# Redesigning a nanobody against a phage protein from Bacillota

The nanobody covers a mostly helical surface of its target, a phage protein from Bacillota. The patch mixes glutamates with aromatic and aliphatic side chains, and it includes part of a loop.

Target sequence: MNYDMMLGKYISYAERVLPNDELNEVKHYYKHCEYEMALEGLLIELINTGKYPENFKYDKWEELVVYYDLNNESVFNEDIWDKFVLWEKKFN

Starting nanobody: QVQLQESGGGLVQAGGSLRLSCAASGNIDIRYGAGWYRQAPGKEREFVAAIYRRGDTDYADSVKGRFTISRDNAKNTVYLQMNSLKPEDTAVYYCASPFRRYWGQGTQVTVSS

Folding the sequences together gives this model.
């Protein structure tokens, strides 16, 4: 599994539900191979808006979040794991 | 409590310059980045400039070559140097933490012809 490429796909899914300029920072970090920060930013943008990306599947997103260790460590939001869990529960 | 505080706004004639400051405090560390946005009356808030973790920058096309974002990491402060100001630059200017998690209250910039 190439999680860096998977993250790129998930950013593209988010583009379809978020305005382009809301993802500029996320895309910046992804382009510069700072994938943990790109994913953390992507989650912040989605959670803040309450929107869900196209084809949202919790288990796949959780796998990605755990791979980049965001359940343990974060740069921008120390509560990101807890907020991710709450956000996905509201999907159903 | 306010964790981002803008200053430096005011009234200026077209062609003039202003320097905006945004002091961050609390849990906000501008070493991870910061941005400037603006909102003119009757318009949506729009992107102006960003500085990222590594110090590289982005600008809206409308301000490129005229505005410069910078930061002082020791002071936890980000700046926007605005040169060659036009009446179209009139807006409330906001600074924002990474991914717009926190916003300042805004500072008014008014450019008269």
């Amino acid at each position: 599994m190439n999680y860096d490429m998977m993250l790129g796909k998930y950013i593209s899914y988010a583009e379809r539900v978020l305005p382009n300029d809301e993802l500029n920072e996320v895309k910046h970090y992804y382009k510069h191979c700072e994938y943990e920060m790109a994913l953390e930013g992507l989650l912040i943008e989605l959670i803040n808006t309450g929107k869900y990306p196209e084809n949202f599947k919790y288990d796949k997103w959780e796998e990605l979040v755990v791979y980049y260790d965001l359940n343990n460590e974060s740069v921008f939001n120390e509560d990101i794991w807890d907020k991710f869990v709450l956000w996905e529960k509201k999907f159903n | 409590q306010v964790q981002l505080q803008e200053s430096g706004g005011g009234l200026v004639q077209a062609g003039g310059s202003l320097r905006l400051s945004c002091a961050a405090s609390g849990n906000i560390d501008i070493r991870y980045g910061a941005g400037w946005y603006r909102q003119a009356p009757g318009k949506e808030r729009e992107f102006v400039a960003a500085i990222y973790r590594r110090g590289d920058t982005d600008y809206a096309d409308s301000v490129k070559g005229r505005f410069t974002i910078s930061r002082d990491n020791a002071k936890n402060t980000v700046y926007l140097q605005m040169n060659s100001l036009k009446p179209e630059d009139t807006a409330v200017y906001y600074c924002a933490s990474p991914f717009r998690r926190y916003w300042g209250q805004g500072t008014q910039v008014t450019v008269s012809s």

All structures and binding effects described here are computed predictions, and none is an experimental result. Residues are numbered sequentially along each chain, without an antibody numbering scheme. Each design is made from the working design, the best so far, and compared with it; changes are discarded unless said to be kept. Changed residues belong to the nanobody, whose binding loops are CDR1, CDR2 and CDR3, and the residues they contact belong to the target.

1. The first design has phenylalanine in place of Asn27, a CDR1 residue with no steady contact, and isoleucine in place of Arg100, a CDR3 residue that forms salt bridges with target Glu25 and Glu45 and hydrogen-bonds to the Glu22 backbone. Predicted affinity is essentially unchanged. Phe27 lies against the target loop from Val75 to Glu78, while Ile100 finds no partner, so new packing may offset the lost charge pairing.

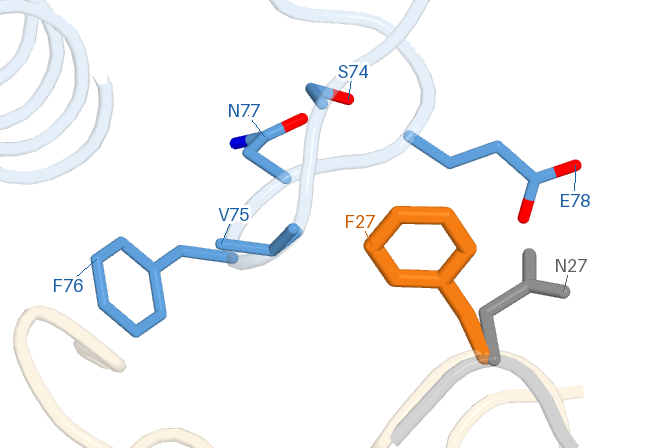
Phenylalanine in place of Asn27 near target Val75 to Glu78, with the old binder laid onto the new pose; in close-ups the old side chain is gray, the new one orange and the target blue. Each close-up shows one of several predicted models, with close polar atoms joined by dashes; a bond that most other predictions lack is treated as absent in the text.

2. Valine goes in place of Ile30 in CDR1, which has no lasting contact, and glycine in place of Arg54 in CDR2, which forms a salt bridge with target Glu34. Predicted binding is far weaker. No reliable pose emerges, so contacts cannot explain the result. Glycine may loosen CDR2, or Ile30 may help shape CDR1.

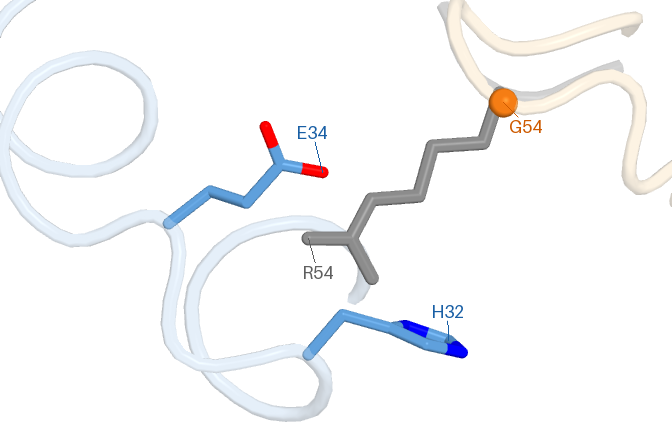
Glycine in place of Arg54 near target His32 and Glu34, with the variant laid onto the earlier pose.

3. This design has tryptophan in place of Tyr32 and phenylalanine in place of Arg101. Tyr32, in CDR1, touches target Val75 and Phe76 and makes a backbone hydrogen bond to Tyr29; Arg101, in CDR3, touches Asn77 and bonds to the Phe76 backbone. The pair is predicted to destabilize the complex. Trp32 keeps the old contacts and adds Met37, but Phe101 retains only Asn77. The larger ring at 32 or the lost bond at 101 could be responsible.

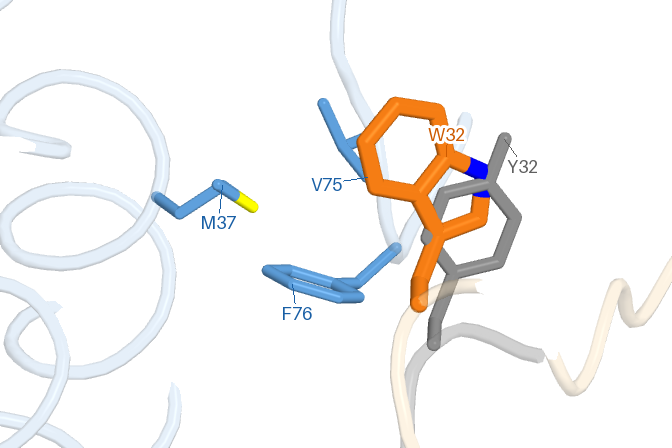
Tryptophan in place of Tyr32, with target Met37, Val75 and Phe76.

4. Serine goes in place of Asp56, which hydrogen-bonds from CDR2 to target His28, and arginine in place of Phe99. This CDR3 ring sits among target Glu25, Val26, Tyr29, Gly41, Ile44 and Phe76, with its backbone bonded to Glu25. Predicted affinity decreases sharply, and the nanobody's placement becomes uncertain. Burying a charge in this largely nonpolar pocket is probably costly, though the serine may contribute.

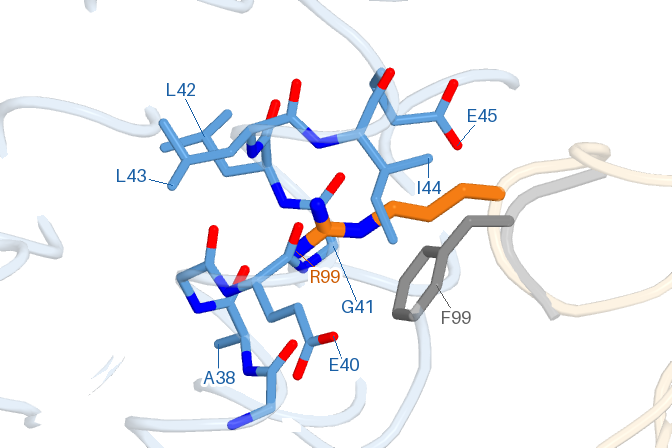
Arginine in place of Phe99 near target Gly41 and Ile44, with the variant laid onto the earlier pose.

5. Next come arginine in place of Tyr52, which rests from CDR2 on target Glu25, His28 and Tyr29, and valine in place of Arg101, which bonds to the Phe76 backbone and lies near the like charge of Lys83. Together they are predicted to be harmless, without being helpful. Arg52 keeps only His28, while Val101 packs against Ile44, Phe76 and Asn77. Nonpolar contact and relief of repulsion at 101 may balance the loss at 52.

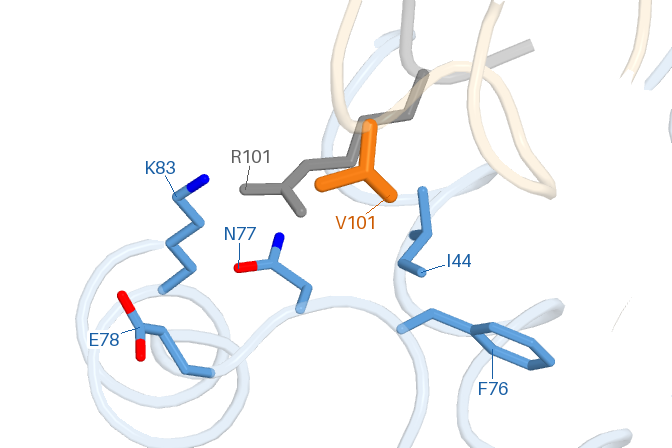
Valine in place of Arg101, with target Ile44, Phe76, Asn77 and Lys83.

6. The changes are asparagine in place of Arg54, the partner of target Glu34, and valine in place of Phe99, the ring in the pocket. The model predicts much weaker binding and settles on no dependable pose. Valine is nonpolar but short, and would probably leave much of the pocket empty; the effect of Asn54 cannot be separated here.

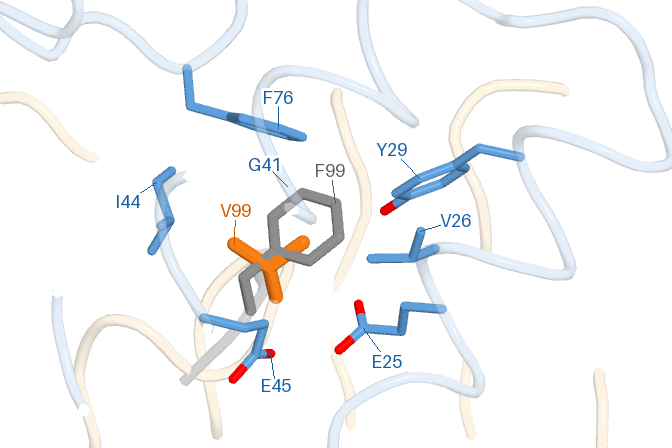
Valine in place of Phe99, with target Val26, Tyr29, Ile44 and Phe76.

7. Methionine goes in place of the pocket residue Phe99, and tyrosine in place of Arg100, which pairs with target Glu25 and Glu45. These changes are predicted to be very harmful. Met99 reaches most of the pocket but loses Ile44 and the backbone bond to Glu25, and Tyr100 touches only Phe76. Since design 1 tolerates losing Arg100, a flexible chain standing in for a flat ring at 99 is the likelier cause.

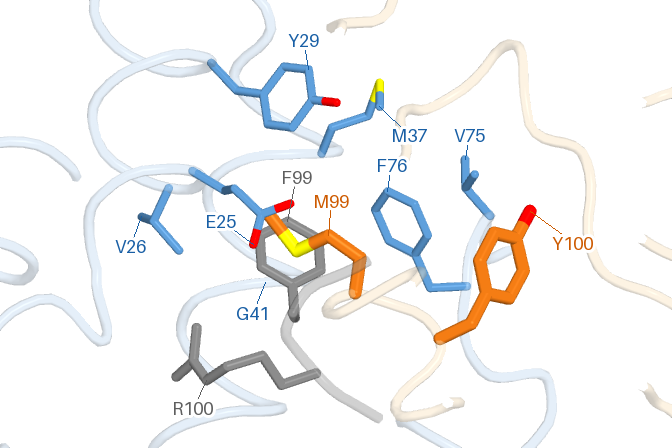
Methionine in place of Phe99 and tyrosine in place of Arg100, with target Glu25, Val26, Tyr29 and Phe76.

8. This design has threonine in place of Tyr32, which lies on target Val75 and Phe76, and phenylalanine in place of Tyr102, a CDR3 residue without steady contact. Predicted affinity increases, and both changes are kept in the working design. Thr32 holds the same packing without the backbone bond to Tyr29, and Phe102 stays clear of the target. Elsewhere, nanobody Phe99 gains contact with Glu45, and Arg53 loses a salt bridge to Glu34. These shifts do not clearly explain the gain.

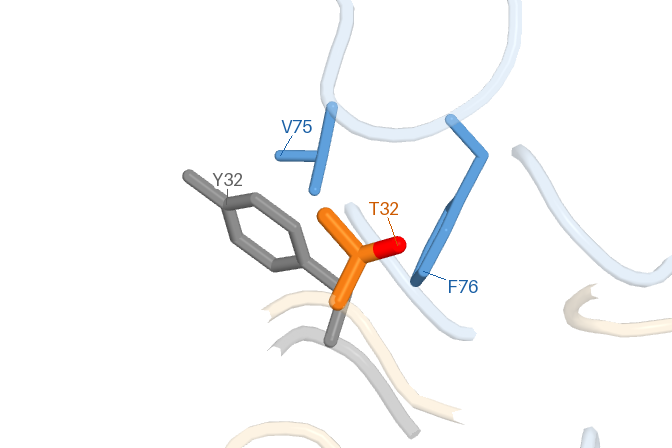
Threonine in place of Tyr32, with target Val75 and Phe76.

9. Isoleucine goes in place of Thr32, beside target Val75 and Phe76, and lysine in place of Arg53, a CDR2 residue that packs against Tyr29 and Met37 and makes a backbone bond to Tyr29. The complex is predicted to be strongly destabilized. Ile32 gains a backbone bond to Tyr29 but loses Val75, and Lys53 trades Tyr29 for a salt bridge with Glu34. Nanobody Tyr52 also leaves Tyr29, suggesting that packing on this ring is worth more than an exposed charge pair.

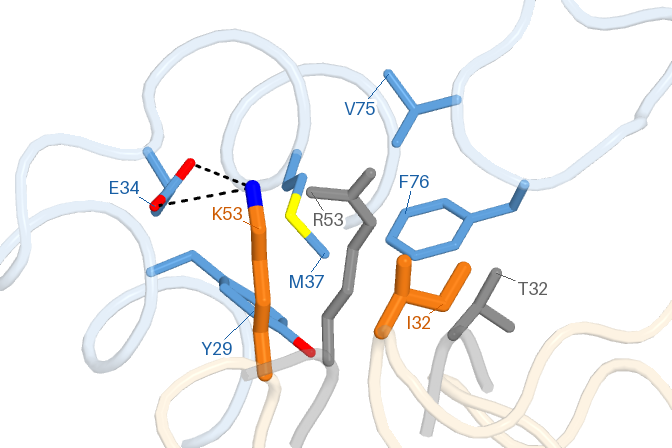
Isoleucine in place of Thr32 and lysine in place of Arg53, with target Tyr29, Glu34, Met37, Val75 and Phe76.

10. The design has phenylalanine in place of Tyr52, against target Glu25, His28 and Tyr29, and tyrosine in place of Arg53, against Tyr29 and Met37. Predicted binding is stronger, so both join the working design. Each preserves the old contacts, and Tyr53 also reaches Val75. A broad ring plausibly covers this nonpolar patch better than arginine does, although the credit belongs to the pair.

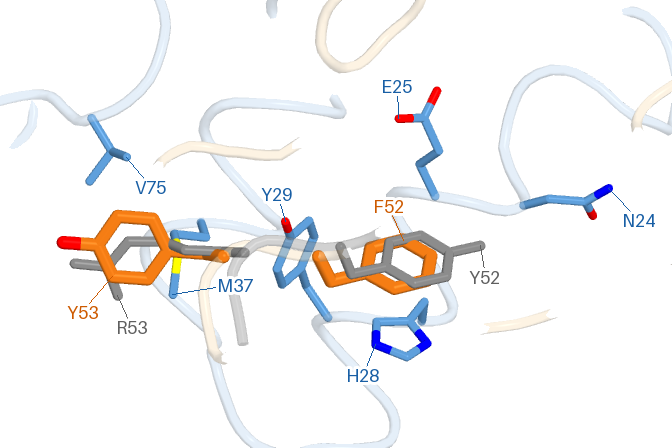
Phenylalanine in place of Tyr52 and tyrosine in place of Arg53, with target Glu25, His28, Tyr29, Met37 and Val75.

11. Leucine goes in place of Phe99 in the pocket, and threonine in place of Arg101, which now touches target Ile44 and Asn77 and bonds to the Phe76 backbone. A large decrease in predicted affinity follows. Leu99 misses Val26 and Tyr29, and Thr101 only grazes Ile44. Leucine appears too small to span the pocket, and the losses at 101 may add to the cost.

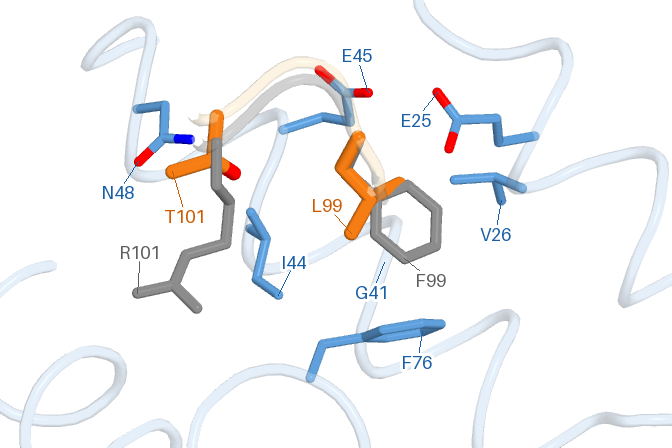
Leucine in place of Phe99 and threonine in place of Arg101, with target Val26, Ile44, Asn48 and Phe76.

12. The same positions now receive tryptophan in place of the pocket's Phe99 and lysine in place of Arg101, the partner of target Ile44, Phe76 and Asn77. Predicted binding stays about the same. Trp99 reproduces the contacts of phenylalanine, while Lys101 makes none that last. The pocket seems to accept a larger aromatic ring, but Phe99 remains in the working design.

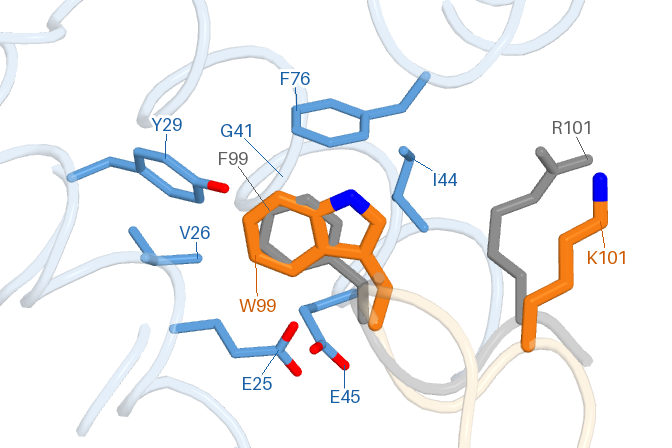
Tryptophan in place of Phe99 and lysine in place of Arg101, with target Val26, Tyr29, Ile44 and Phe76.

13. Tyrosine goes in place of Phe52, which rests on target Glu25, His28 and Tyr29, and arginine in place of Phe99 in the pocket. The combination is predicted to be severely harmful and gives no trustworthy pose. Tyr52 is accommodated in earlier working designs, which points to the buried arginine.

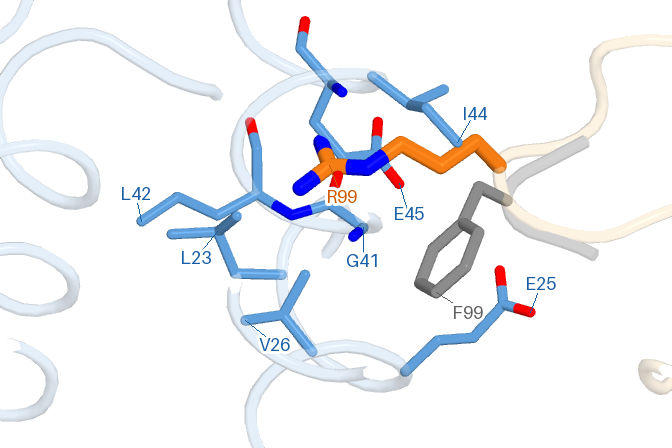
Arginine in place of Phe99 near target Val26, Gly41 and Ile44, with the variant laid onto the earlier pose.

14. This design has serine in place of Pro98, a CDR3 residue touching target Phe76, and lysine in place of Arg100, which pairs with Glu25 and Glu45. Predicted affinity hardly moves. Ser98 still touches Phe76, and Lys100 keeps the salt bridges and bonds to the Glu22 backbone. Each apparently does the job of its predecessor.

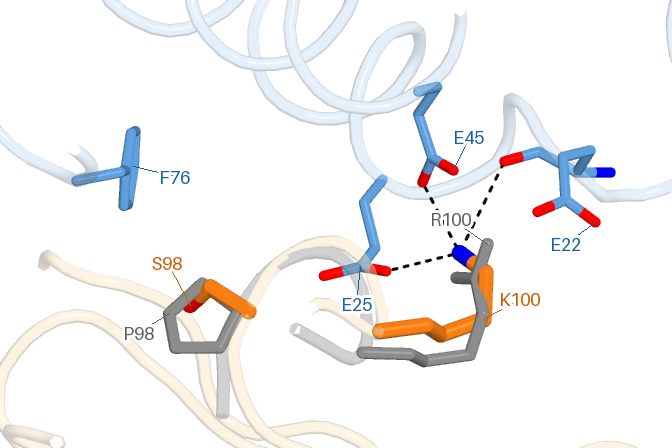
Serine in place of Pro98 and lysine in place of Arg100, with target Glu22, Glu25, Glu45 and Phe76.

15. Leucine goes in place of both Tyr53, which covers target Tyr29, Met37 and Val75, and Phe99, which fills the pocket. Predicted binding is far weaker. Leu53 retains only Met37, and Leu99 loses Val26, Tyr29 and Glu45. Both withdraw from Tyr29, suggesting that hydrophobicity is insufficient without the reach of a ring.

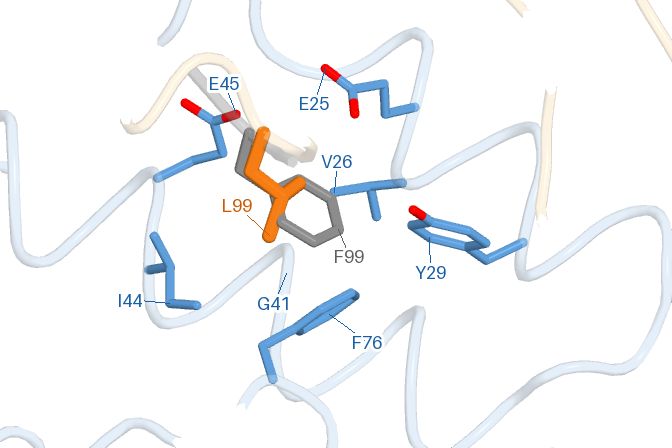
Leucine in place of Phe99, with target Val26, Tyr29, Glu45 and Phe76.

16. The changes are asparagine in place of Arg54, salt-bridged to target Glu34, and histidine in place of Arg100, salt-bridged to Glu25 and Glu45. They are predicted to stabilize the complex and pass into the working design. Asn54 merely brushes His28, while His100 packs against and hydrogen-bonds to Glu22 and Glu45. A compact polar ring may fit between these glutamates particularly well, though neither change is tested alone. The result also points to Val99 as the problem in design 6.

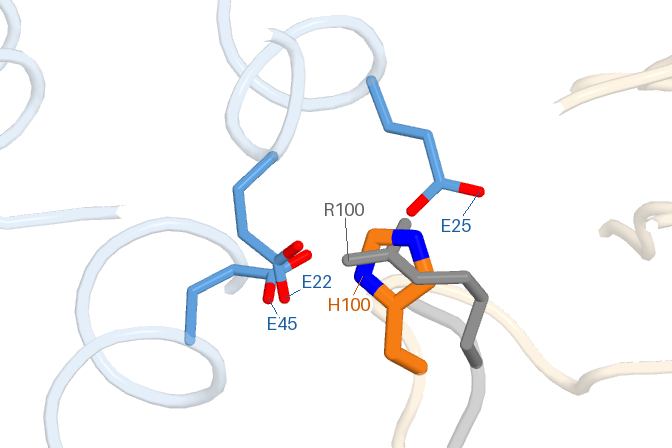
Histidine in place of Arg100, with target Glu22, Glu25 and Glu45.

17. Asparagine goes in place of Asp56, bonded to target His28, and aspartate in place of Arg101, which contacts Ile44, Phe76 and Asn77. Predicted affinity decreases. Asn56 still touches His28 but bonds to His32 instead, and Asp101 exchanges the Phe76 backbone bond for bonds to Asn48 and Asn77. Negative charge near an acidic surface may cost more than these bonds return.

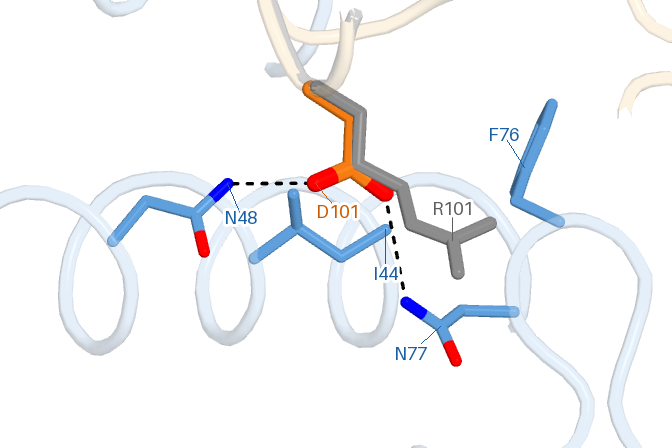
Aspartate in place of Arg101, with target Ile44, Asn48, Phe76 and Asn77.

18. The changes of design 13 recur in the current working design: tyrosine in place of Phe52, beside target His28 and Tyr29, and arginine in place of the pocket's Phe99. They are predicted to destabilize the complex greatly, again leaving the pose unresolved. Asn54 and His100 do not appear to compensate for a charge in the pocket.

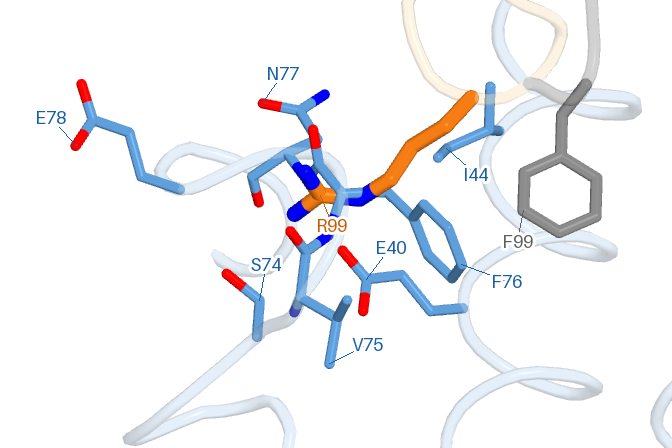
Arginine in place of Phe99 near target Ile44, Val75 and Phe76, with the variant laid onto the earlier pose.

19. Phenylalanine goes in place of His100, bonded to target Glu22 and Glu45, and serine in place of Arg101, which contacts Ile44, Phe76 and Asn77. Predicted binding is weaker. Phe100 packs against the same glutamates but cannot hydrogen-bond to them, and Ser101 scarcely reaches Ile44 and Asn48. Lost polar contacts at either position could account for the decline.

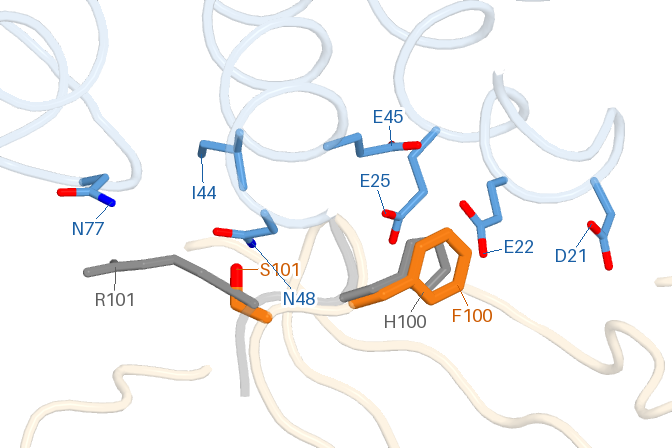
Phenylalanine in place of His100 and serine in place of Arg101, with target Glu22, Ile44, Glu45 and Asn48.

Design 16 is the best overall, with a confidently modelled interface and much stronger predicted binding than the starting nanobody. It carries Thr32, Phe52, Tyr53, Asn54, His100 and Phe102.

Final nanobody: QVQLQESGGGLVQAGGSLRLSCAASGNIDIRTGAGWYRQAPGKEREFVAAIFYNGDTDYADSVKGRFTISRDNAKNTVYLQMNSLKPEDTAVYYCASPFHRFWGQGTQVTVSS

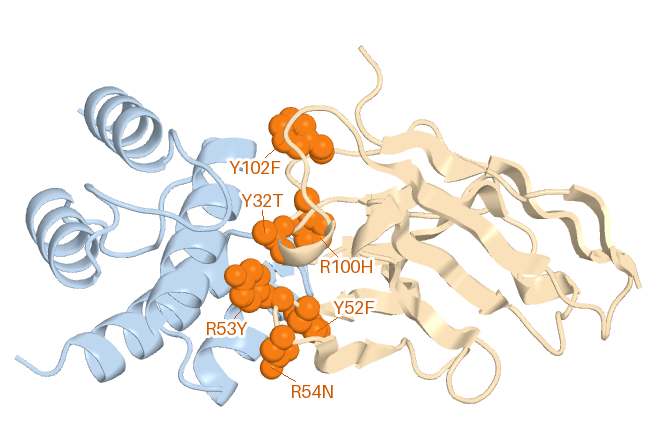
The final complex, with the target pale blue, the nanobody pale orange and the side chains that differ from the start as orange spheres.

Against this target, the predictions favor above all an aromatic ring at nanobody position 99, phenylalanine or tryptophan, in the pocket lined by target Val26, Tyr29, Gly41, Ile44 and Phe76. They also favor rings at 52 and 53 around target Tyr29, threonine at 32 beside Phe76, and Asp56 facing His28. At 100 the preferred residue is histidine, which can both pack against and bond to target Glu22 and Glu45. Arginine at 101 reaches the Phe76 backbone, although designs with valine or lysine there hold level.

The changes to avoid are chiefly aliphatic or charged side chains at 99, all of which accompany large predicted losses. Designs with lysine or leucine at 53, glycine at 54 or aspartate at 101 also fare worse in the model, though always alongside another change. Acidic as this surface is, the predictions favor fitted rings and well-placed hydrogen bonds over added salt bridges.